# A helical minibinder against a phage tail assembly chaperone

The target, phage tail assembly chaperone protein (TAC) from Peptococcus: MKTIELKKSTLEFDIAGTTYTIDLADEQIKKYLTFLENLTADGQLLAERQDAAVVEDSRDMIIQAFDVFFGEGSGKNLYDTCGRSAYVALDVLAQVVDELTAHIGDTASARFNKYLGK

The starting binder, 67 residues long: DDELVAFVLLLQMFLLVLRAVFEFYARGREDDEEDEEEAWSQMLSFLRVFRRLRREVREAVEEEEED

Here is the predicted structure of the unmutated complex.
């Protein structure tokens, strides 16, 4: 029997003992981008605010971002795991972004080598 | 409050970086080299700023814990 191995269309992240998965299928990329266009607009408005609700809304945006990529409920679970600290949760998401950009670098064709700083 | 302002700015930059990452993915599917190069460049620009801001915020937090 011959086994054909499929390239992964997902990335898995182990965060405090729990596995979270980002689906990079074409249709999911389009959904993520559409959501992020709205979320980045909200984030820009948040940076202009100085009211008391800024902290709560920042937390909610972090939870929403996580829910989009890892599935509904994942953001609340992560936030609870981070001791309900938006700062800790954002730091976790920053590490996820670092891994996403490393994945791009690993999968980049030879035509992108000029963009890797050489 | 300086800490709150810095955190909100970090969040804003994170969202911009994340959008740029997925914009790069999307442009790679269109097979348009000029758009792909532009998306790559924008992603790197935002990443540079985000990483610098994250480092500055982390150092500020560590200074407060020292005292």
């Amino acid at each position: 029997m011959k086994t054909i191995e499929l390239k992964k269309s997902t990335l898995e992240f182990d965060i405090a003992g729990t596995t979270y998965t980002i689906d990079l299928a074409d249709e999911q990329i389009k959904k993520y981008l559409t959501f992020l266009e709205n979320l980045t607009a909200d984030g820009q408005l948040l940076a202009e605010r100085q009211d008391a609700a800024v902290v709560e809304d920042s937390r909610d945006m972090i939870i929403q971002a996580f829910d989009v990529f890892f599935g509904e409920g994942s953001g609340k679970n992560l936030y609870d795991t981070c001791g309900r600290s938006a700062y800790v949760a954002l730091d976790v998401l920053a590490q996820v972004v670092d891994e996403l950009t490393a994945h791009i670098g690993d999968t980049a064709s030879a035509r992108f080598n000029k963009y890797l700083g050489k | 409050d300086d800490e709150l302002v810095a955190f909100v700015l970090l969040l804003q930059m994170f969202l911009l970086v994340l959008r740029a990452v997925f914009e790069f993915y999307a442009r790679g599917r269109e097979d348009d080299e000029e758009d792909e190069e532009e998306a790559w460049s924008q992603m790197l620009s935002f990443l540079r700023v985000f990483r610098r801001l994250r480092r500055e915020v982390r150092e500020a937090v560590e200074e407060e814990e020292e005292d």

The site is mostly helical. Its hydrophobic surface includes the target's Leu36, Phe69, Leu90, Val97 and Ile104, with charged residues such as Asp91, Asp98 and Arg111 alongside. The binder lays two helices against it. All structures and changes in binding described here come from computation, not experiment. Each mutant is made from, and compared with, the running best, initially the starting design.

## Phenylalanine in place of Leu11, serine in place of Leu16

This pair is predicted to be severely damaging. On the binder's first helix, Leu11 originally sits against the target's Ser58, Ile62 and Leu90, and Leu16 against its Thr40. The mutant cannot be placed reliably, so crowding by the ring and lost packing at serine are both only possibilities.

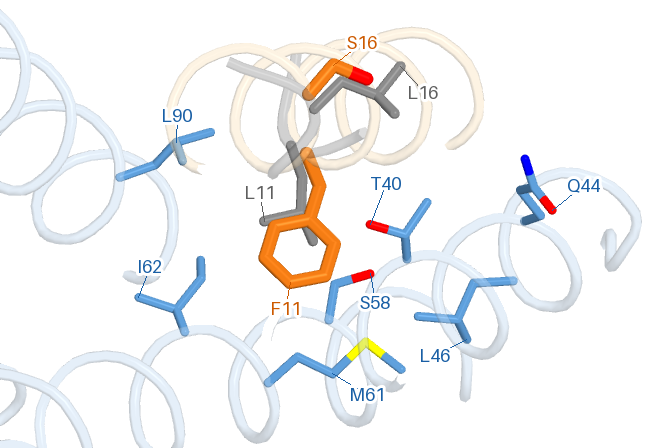
Phenylalanine in place of Leu11 and serine in place of Leu16 near target Thr40, Ser58, Ile62 and Leu90, with old side chains gray, new ones orange and target residues blue. Only one of the repeated predictions is pictured each time, with dashes for its possible hydrogen bonds; the description keeps to bonds found in a majority of the models.

## Isoleucine in place of Arg54

The modelled interface deteriorates sharply. Arg54, on the binder's second helix, forms salt bridges with the target's Asp91 and Asp98 and rests on its Ala94. No dependable binding mode emerges for the mutant, but isoleucine cannot pair with carboxylates, which probably explains the loss.

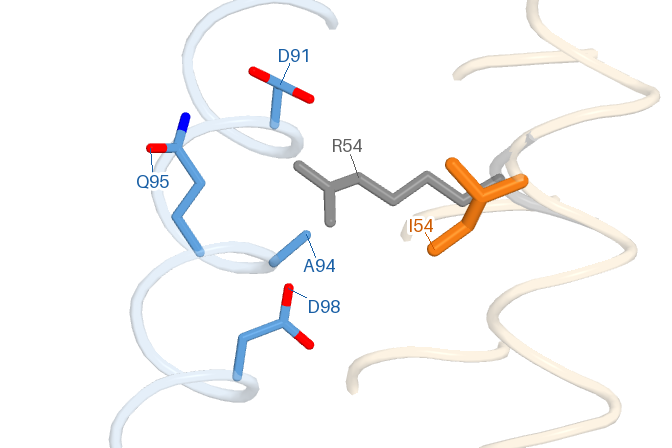
Isoleucine in place of Arg54, overlaid on the earlier pose beside target Asp91, Ala94 and Asp98.

## Valine in place of Leu15, glutamine in place of Phe50

Together these mutations are predicted to be very damaging. The binder's Leu15 covers target Leu39 and Thr40, while its Phe50, on the second helix, covers target Ala94. Valine has less reach and glutamine is polar, so either might weaken the packing. The mutant's position is uncertain.

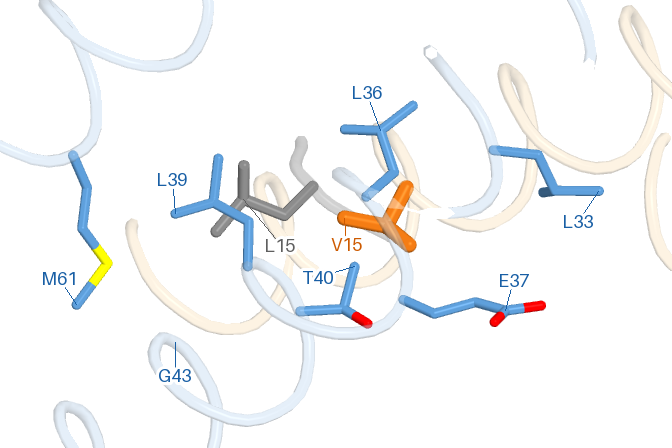
Valine in place of Leu15, overlaid on the earlier pose near target Leu39 and Thr40.

## Lysine in place of Val21, tryptophan in place of Tyr25

Here the modelled interface deteriorates. On the binder's first helix, Val21 only grazes target Leu100, Thr101 and Ile104. Tyr25 meets target Leu24, Ile29 and Ile104 and hydrogen-bonds to its His103. A charge near hydrophobic groups or an oversized ring could be responsible, but no trustworthy pose is available to distinguish them.

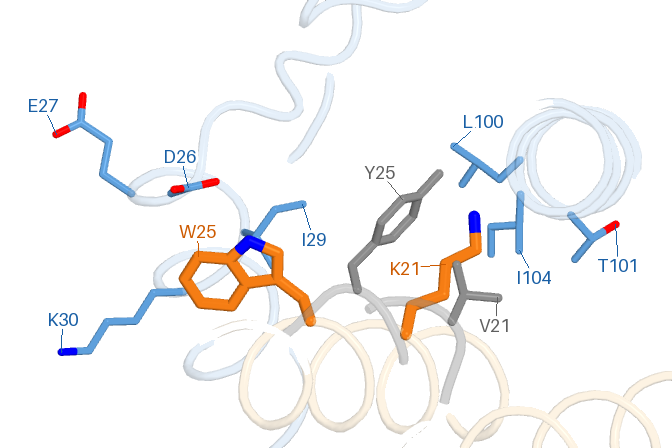
Lysine in place of Val21 and tryptophan in place of Tyr25, overlaid on the earlier pose near target Ile29, Leu100 and Ile104.

## Isoleucine in place of Phe24, leucine in place of Arg54

The combination is predicted to be highly damaging. It removes the binder's ring from against target Ile104 and Phe112, along with the charge that pairs with target Asp91 and Asp98. The mutant finds no convincing placement. Since replacing Arg54 alone is already costly, little can be concluded about Phe24.

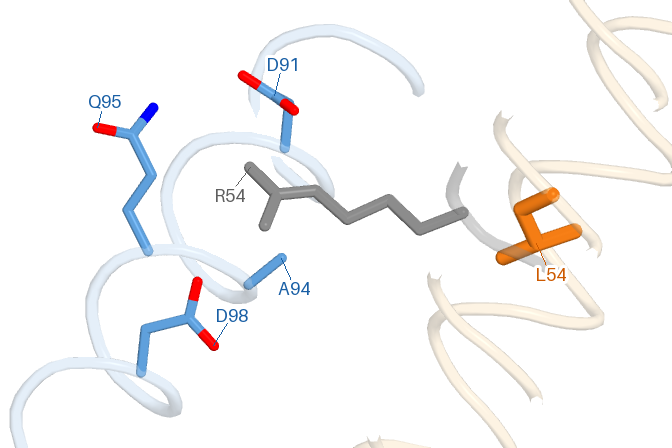
Leucine in place of Arg54, overlaid on the earlier pose beside target Asp91 and Asp98.

## Tyrosine in place of Trp40

This mutation is predicted to be advantageous. From the binder's second helix, tryptophan reaches target Ile104, Tyr115 and Leu116. Tyrosine keeps Ile104 and settles against Ala108 and Phe112 instead. Elsewhere, binder Glu33 gains a salt bridge to target Arg111, Leu11 reaches target Met61 and Met43 reaches target Thr101, although Tyr25 loses its hydrogen bond to target His103. The smaller ring may let the helices seat more closely. This mutant becomes the running best.

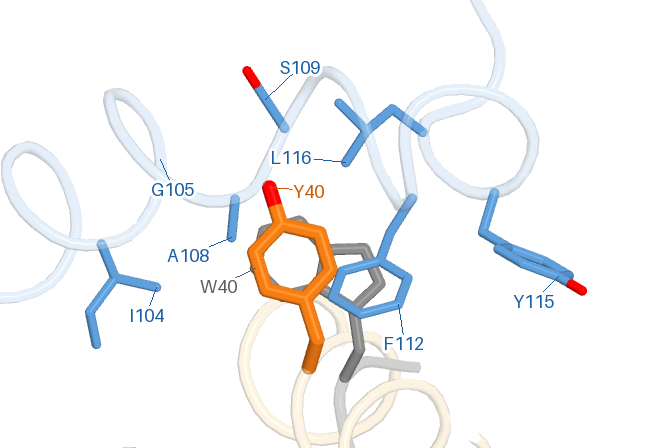
Tyrosine in place of Trp40 among target Ile104, Ala108, Phe112, Tyr115 and Leu116.

## Tyrosine in place of Leu11, aspartate in place of Glu36

With these mutations the modelled interface deteriorates greatly. Binder Leu11 lies against target Ser58, Met61 and Leu90, while binder Glu36 pairs with target Arg111 and touches its Phe112. The mutant's pose is unresolved. Both aromatic replacements of Leu11 fare poorly, suggesting limited room, but each has a companion mutation, and here the shorter aspartate might miss the arginine.

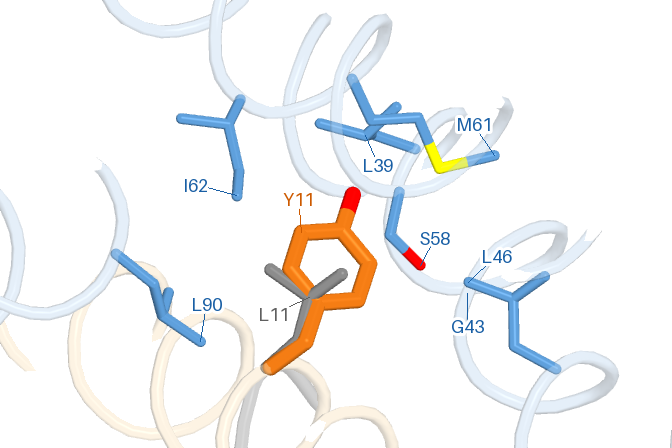
Tyrosine in place of Leu11 near target Ser58, Met61 and Leu90.

## Serine in place of Leu15

Serine is predicted to be strongly damaging. Like leucine it touches target Leu39, but it trades packing on target Thr40 for a hydrogen bond. Binder Leu11, Gln12 and Leu16 lose their respective contacts with target Leu90, Gln44 and Thr40. Gains at binder Phe24 and Tyr25 apparently fail to offset this loosening of the first helix in the present background.

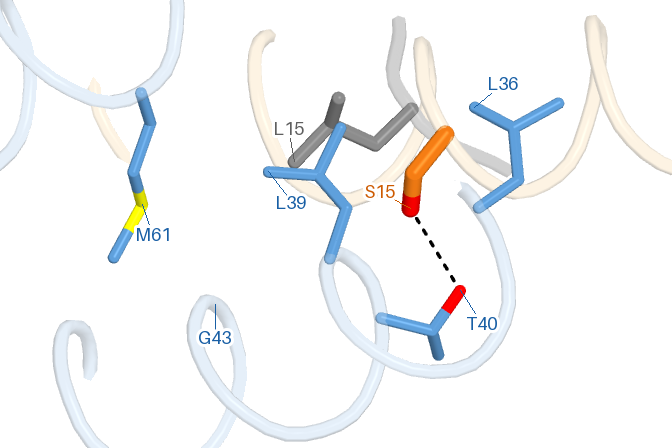
Serine in place of Leu15 beside target Leu39 and Thr40.

## Aspartate in place of Tyr40

The modelled interface deteriorates markedly, and no credible arrangement is found. The binder's tyrosine covers target Ile104, Ala108 and Phe112. A short, charged side chain is a poor substitute on this nonpolar patch, which seems to call for a sizeable hydrophobic face.

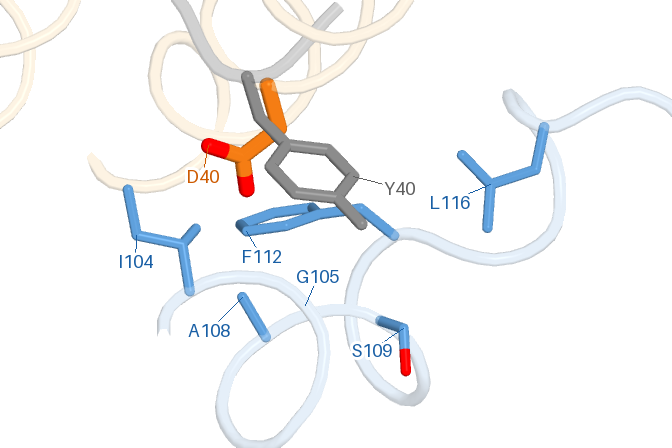
Aspartate in place of Tyr40, overlaid on the earlier pose near target Ile104, Ala108 and Phe112.

## Isoleucine in place of Leu16

This exchange is predicted to be tolerated, leaving the design about level. Leucine rests on target Thr40, whereas isoleucine merely brushes it, and binder Arg19 loses its hydrogen bond to the same threonine. These contacts appear to contribute little here. The running best keeps leucine.

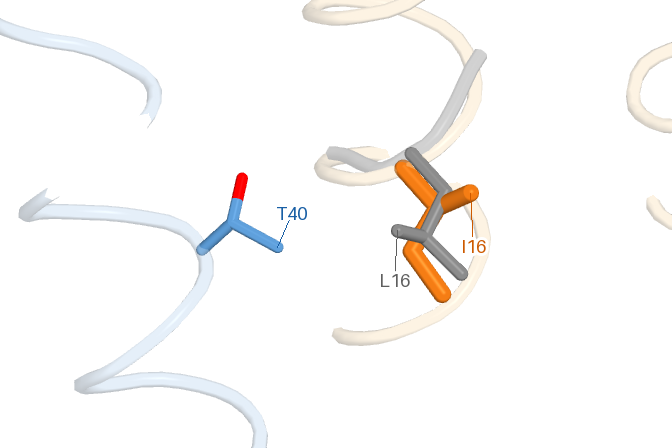
Isoleucine in place of Leu16 beside target Thr40.

## Leucine in place of Val8, methionine in place of Leu18

The modelled interface improves greatly. Both positions lie on the binder's first helix. Leu8 retains valine's contact with target Ala47 and exchanges target Leu46 for Val54. Met18 keeps target Leu36 and Phe69 and extends to Val97 and Leu100, so its flexible, unbranched chain may fill this hydrophobic space more completely. Binder Phe14 also gains target Phe69 while leaving Leu90. Neither mutation is tested alone, so the credit belongs to the pair, which joins Tyr40 in the running best.

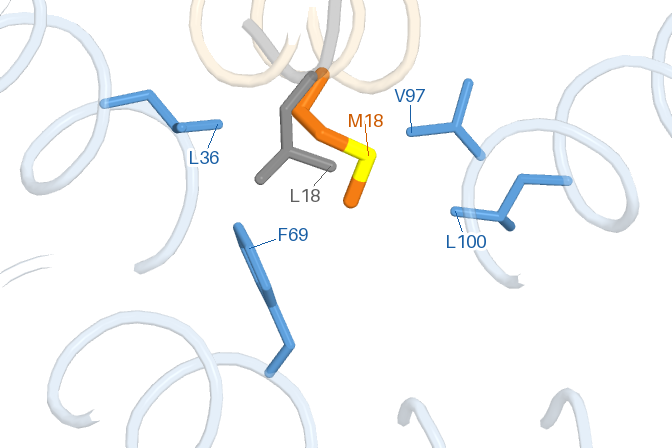
Methionine in place of Leu18 among target Leu36, Phe69, Val97 and Leu100.

## Leucine in place of Glu3, leucine in place of Val21

These mutations are predicted to be damaging. Binder position 3 has no lasting target contact with either side chain. Leu21 adds target Thr101 to valine's contact with Ile104, but binder Phe24 leaves target Ala108, and binder Tyr25 and Arg29 lose hold of target Leu24. Despite gains elsewhere, the added bulk may lift this end of the helix. An effect of position 3 cannot be excluded.

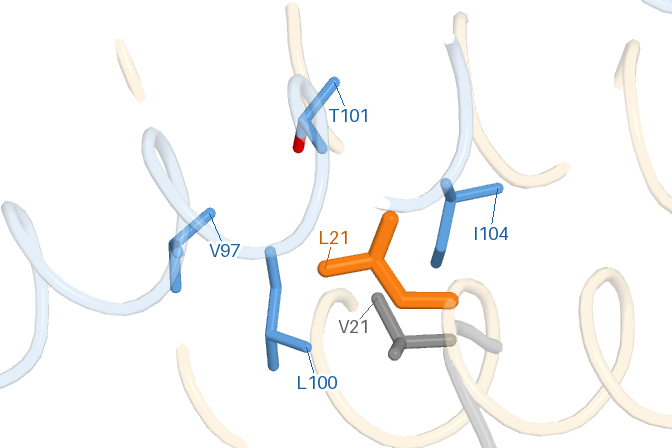
Leucine in place of Val21 near target Thr101 and Ile104.

## Serine in place of Leu15, with Leu8 and Met18 present

In this background serine is predicted to be tolerated, with essentially no net change. It again gives up leucine's packing on target Thr40 for a hydrogen bond and still touches target Leu39. This time binder Gln12 bonds to the backbone of target Gly43, Phe14 reaches target Leu39 and Phe7 reaches target Ile62, although binder Leu8 and Leu16 lose contacts. A helix better anchored by the earlier pair may depend less on Leu15. The running best is unchanged.

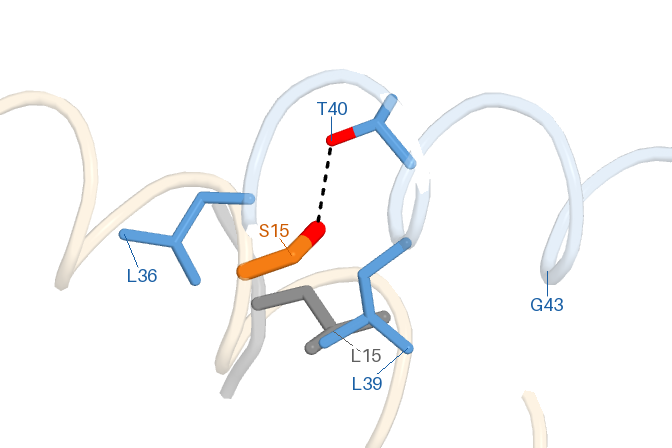
Serine in place of Leu15 near target Leu39, Thr40 and Gly43.

## Leucine in place of Phe22

The smaller side chain is predicted to be damaging. The ring of binder Phe22, on the first helix, lies among target Ile22, Ile29, Tyr32, Leu33, Leu36 and Phe69. Leucine keeps only Tyr32 and Leu33 of these and picks up Leu100. It is hydrophobic enough, but probably too small to fill the pocket.

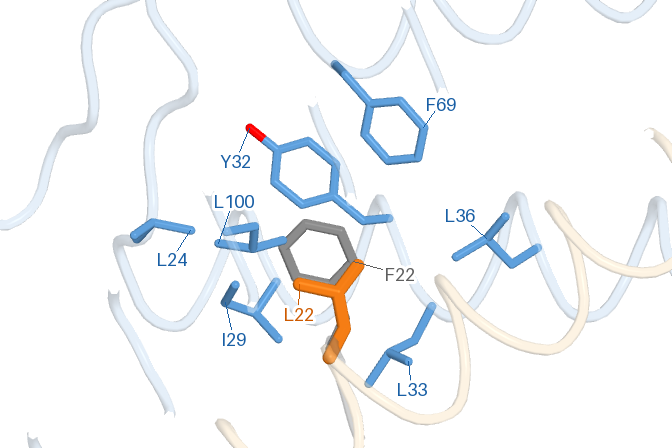
Leucine in place of Phe22 among target Ile29, Tyr32, Leu33, Leu36, Phe69 and Leu100.

## Threonine in place of Val21, leucine in place of Glu23

The modelled interface deteriorates steeply. Binder Thr21 contacts target Leu100 and Thr101 in place of Ile104. Binder Leu23 keeps target Leu33 and removes a negative charge near target Glu37, which should be helpful. Yet the binder shifts, losing its contacts with target Leu24 and the salt bridge from its Glu33 to target Arg111. The contacts do not reveal which mutation drives the movement.

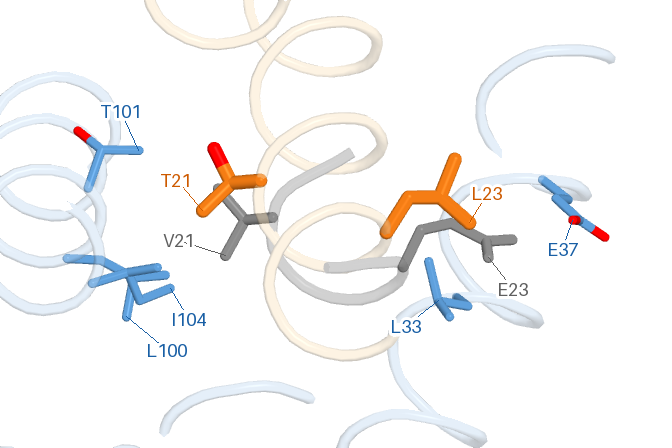
Threonine in place of Val21 and leucine in place of Glu23 near target Leu33, Glu37, Leu100, Thr101 and Ile104.

## Phenylalanine in place of Leu47

This mutation is predicted to be severely damaging. Leu47, on the binder's second helix, rests on target Thr101. The mutant has no reliable pose, so the cause is uncertain, though a rigid ring may be too bulky for the space between the helices.

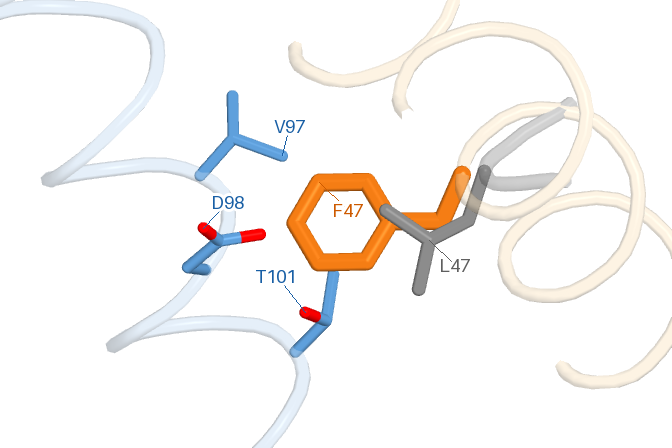
Phenylalanine in place of Leu47, overlaid on the earlier pose near target Val97, Asp98 and Thr101.

## Serine in place of Leu11, phenylalanine in place of Leu15

The modelled interface deteriorates substantially. Binder Ser11 hydrogen-bonds to target Ser58 but gives up leucine's packing there and on Met61, Ile62 and Leu90. Binder Phe15 keeps target Leu39, leaves Thr40 and reaches Leu36 and Met61. The ring seemingly cannot make up for the vacated space, and may itself disturb the fit.

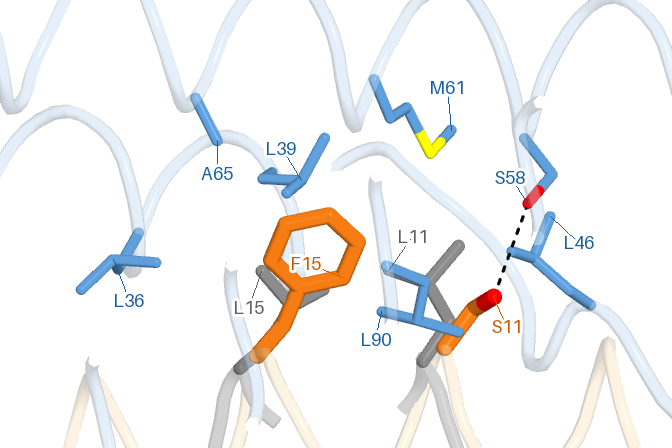
Serine in place of Leu11 and phenylalanine in place of Leu15 near target Leu36, Leu39, Ser58, Met61 and Leu90.

## The resulting design

The best design carries leucine in place of Val8, methionine in place of Leu18 and tyrosine in place of Trp40. Its interface is confidently modelled and is predicted to be greatly improved over the start.

Its sequence: DDELVAFLLLLQMFLLVMRAVFEFYARGREDDEEDEEEAYSQMLSFLRVFRRLRREVREAVEEEEED

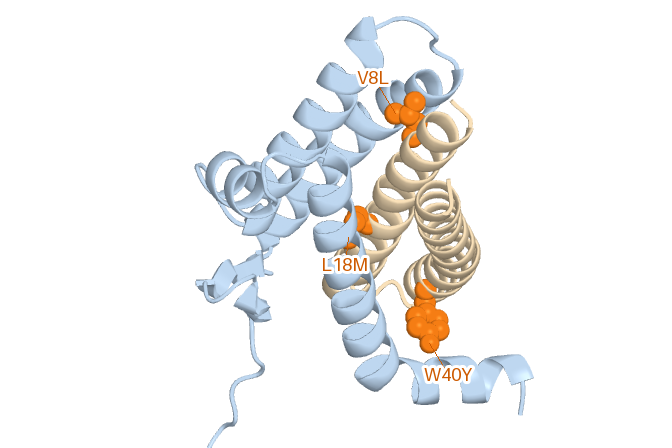
The final complex, with the target pale blue, the binder pale orange and the side chains that differ from the start as orange spheres.

## What this target wants from a binder

The predictions favor a hydrophobic first helix with carefully sized side chains. Binder Phe22 fills the pocket around target Tyr32, Leu36 and Phe69 better than leucine does. Leu8 and Met18 are favored as a pair, reaching target Val54 and the Val97–Leu100 patch respectively. Leucine at binder position 11 and valine at 21 are the safer choices, although their replacements are tested only alongside other mutations. Binder position 16 accepts isoleucine, while 15 accepts serine only with Leu8 and Met18 present.

On the second helix, the predictions favor tyrosine at position 40 against target Ile104, Ala108 and Phe112, leucine at 47 against target Thr101, and arginine at 54 between target Asp91 and Asp98. They argue against aspartate at 40, a bulky ring at 47 and an aliphatic residue at 54, and suggest caution in trading hydrophobic packing for a hydrogen bond.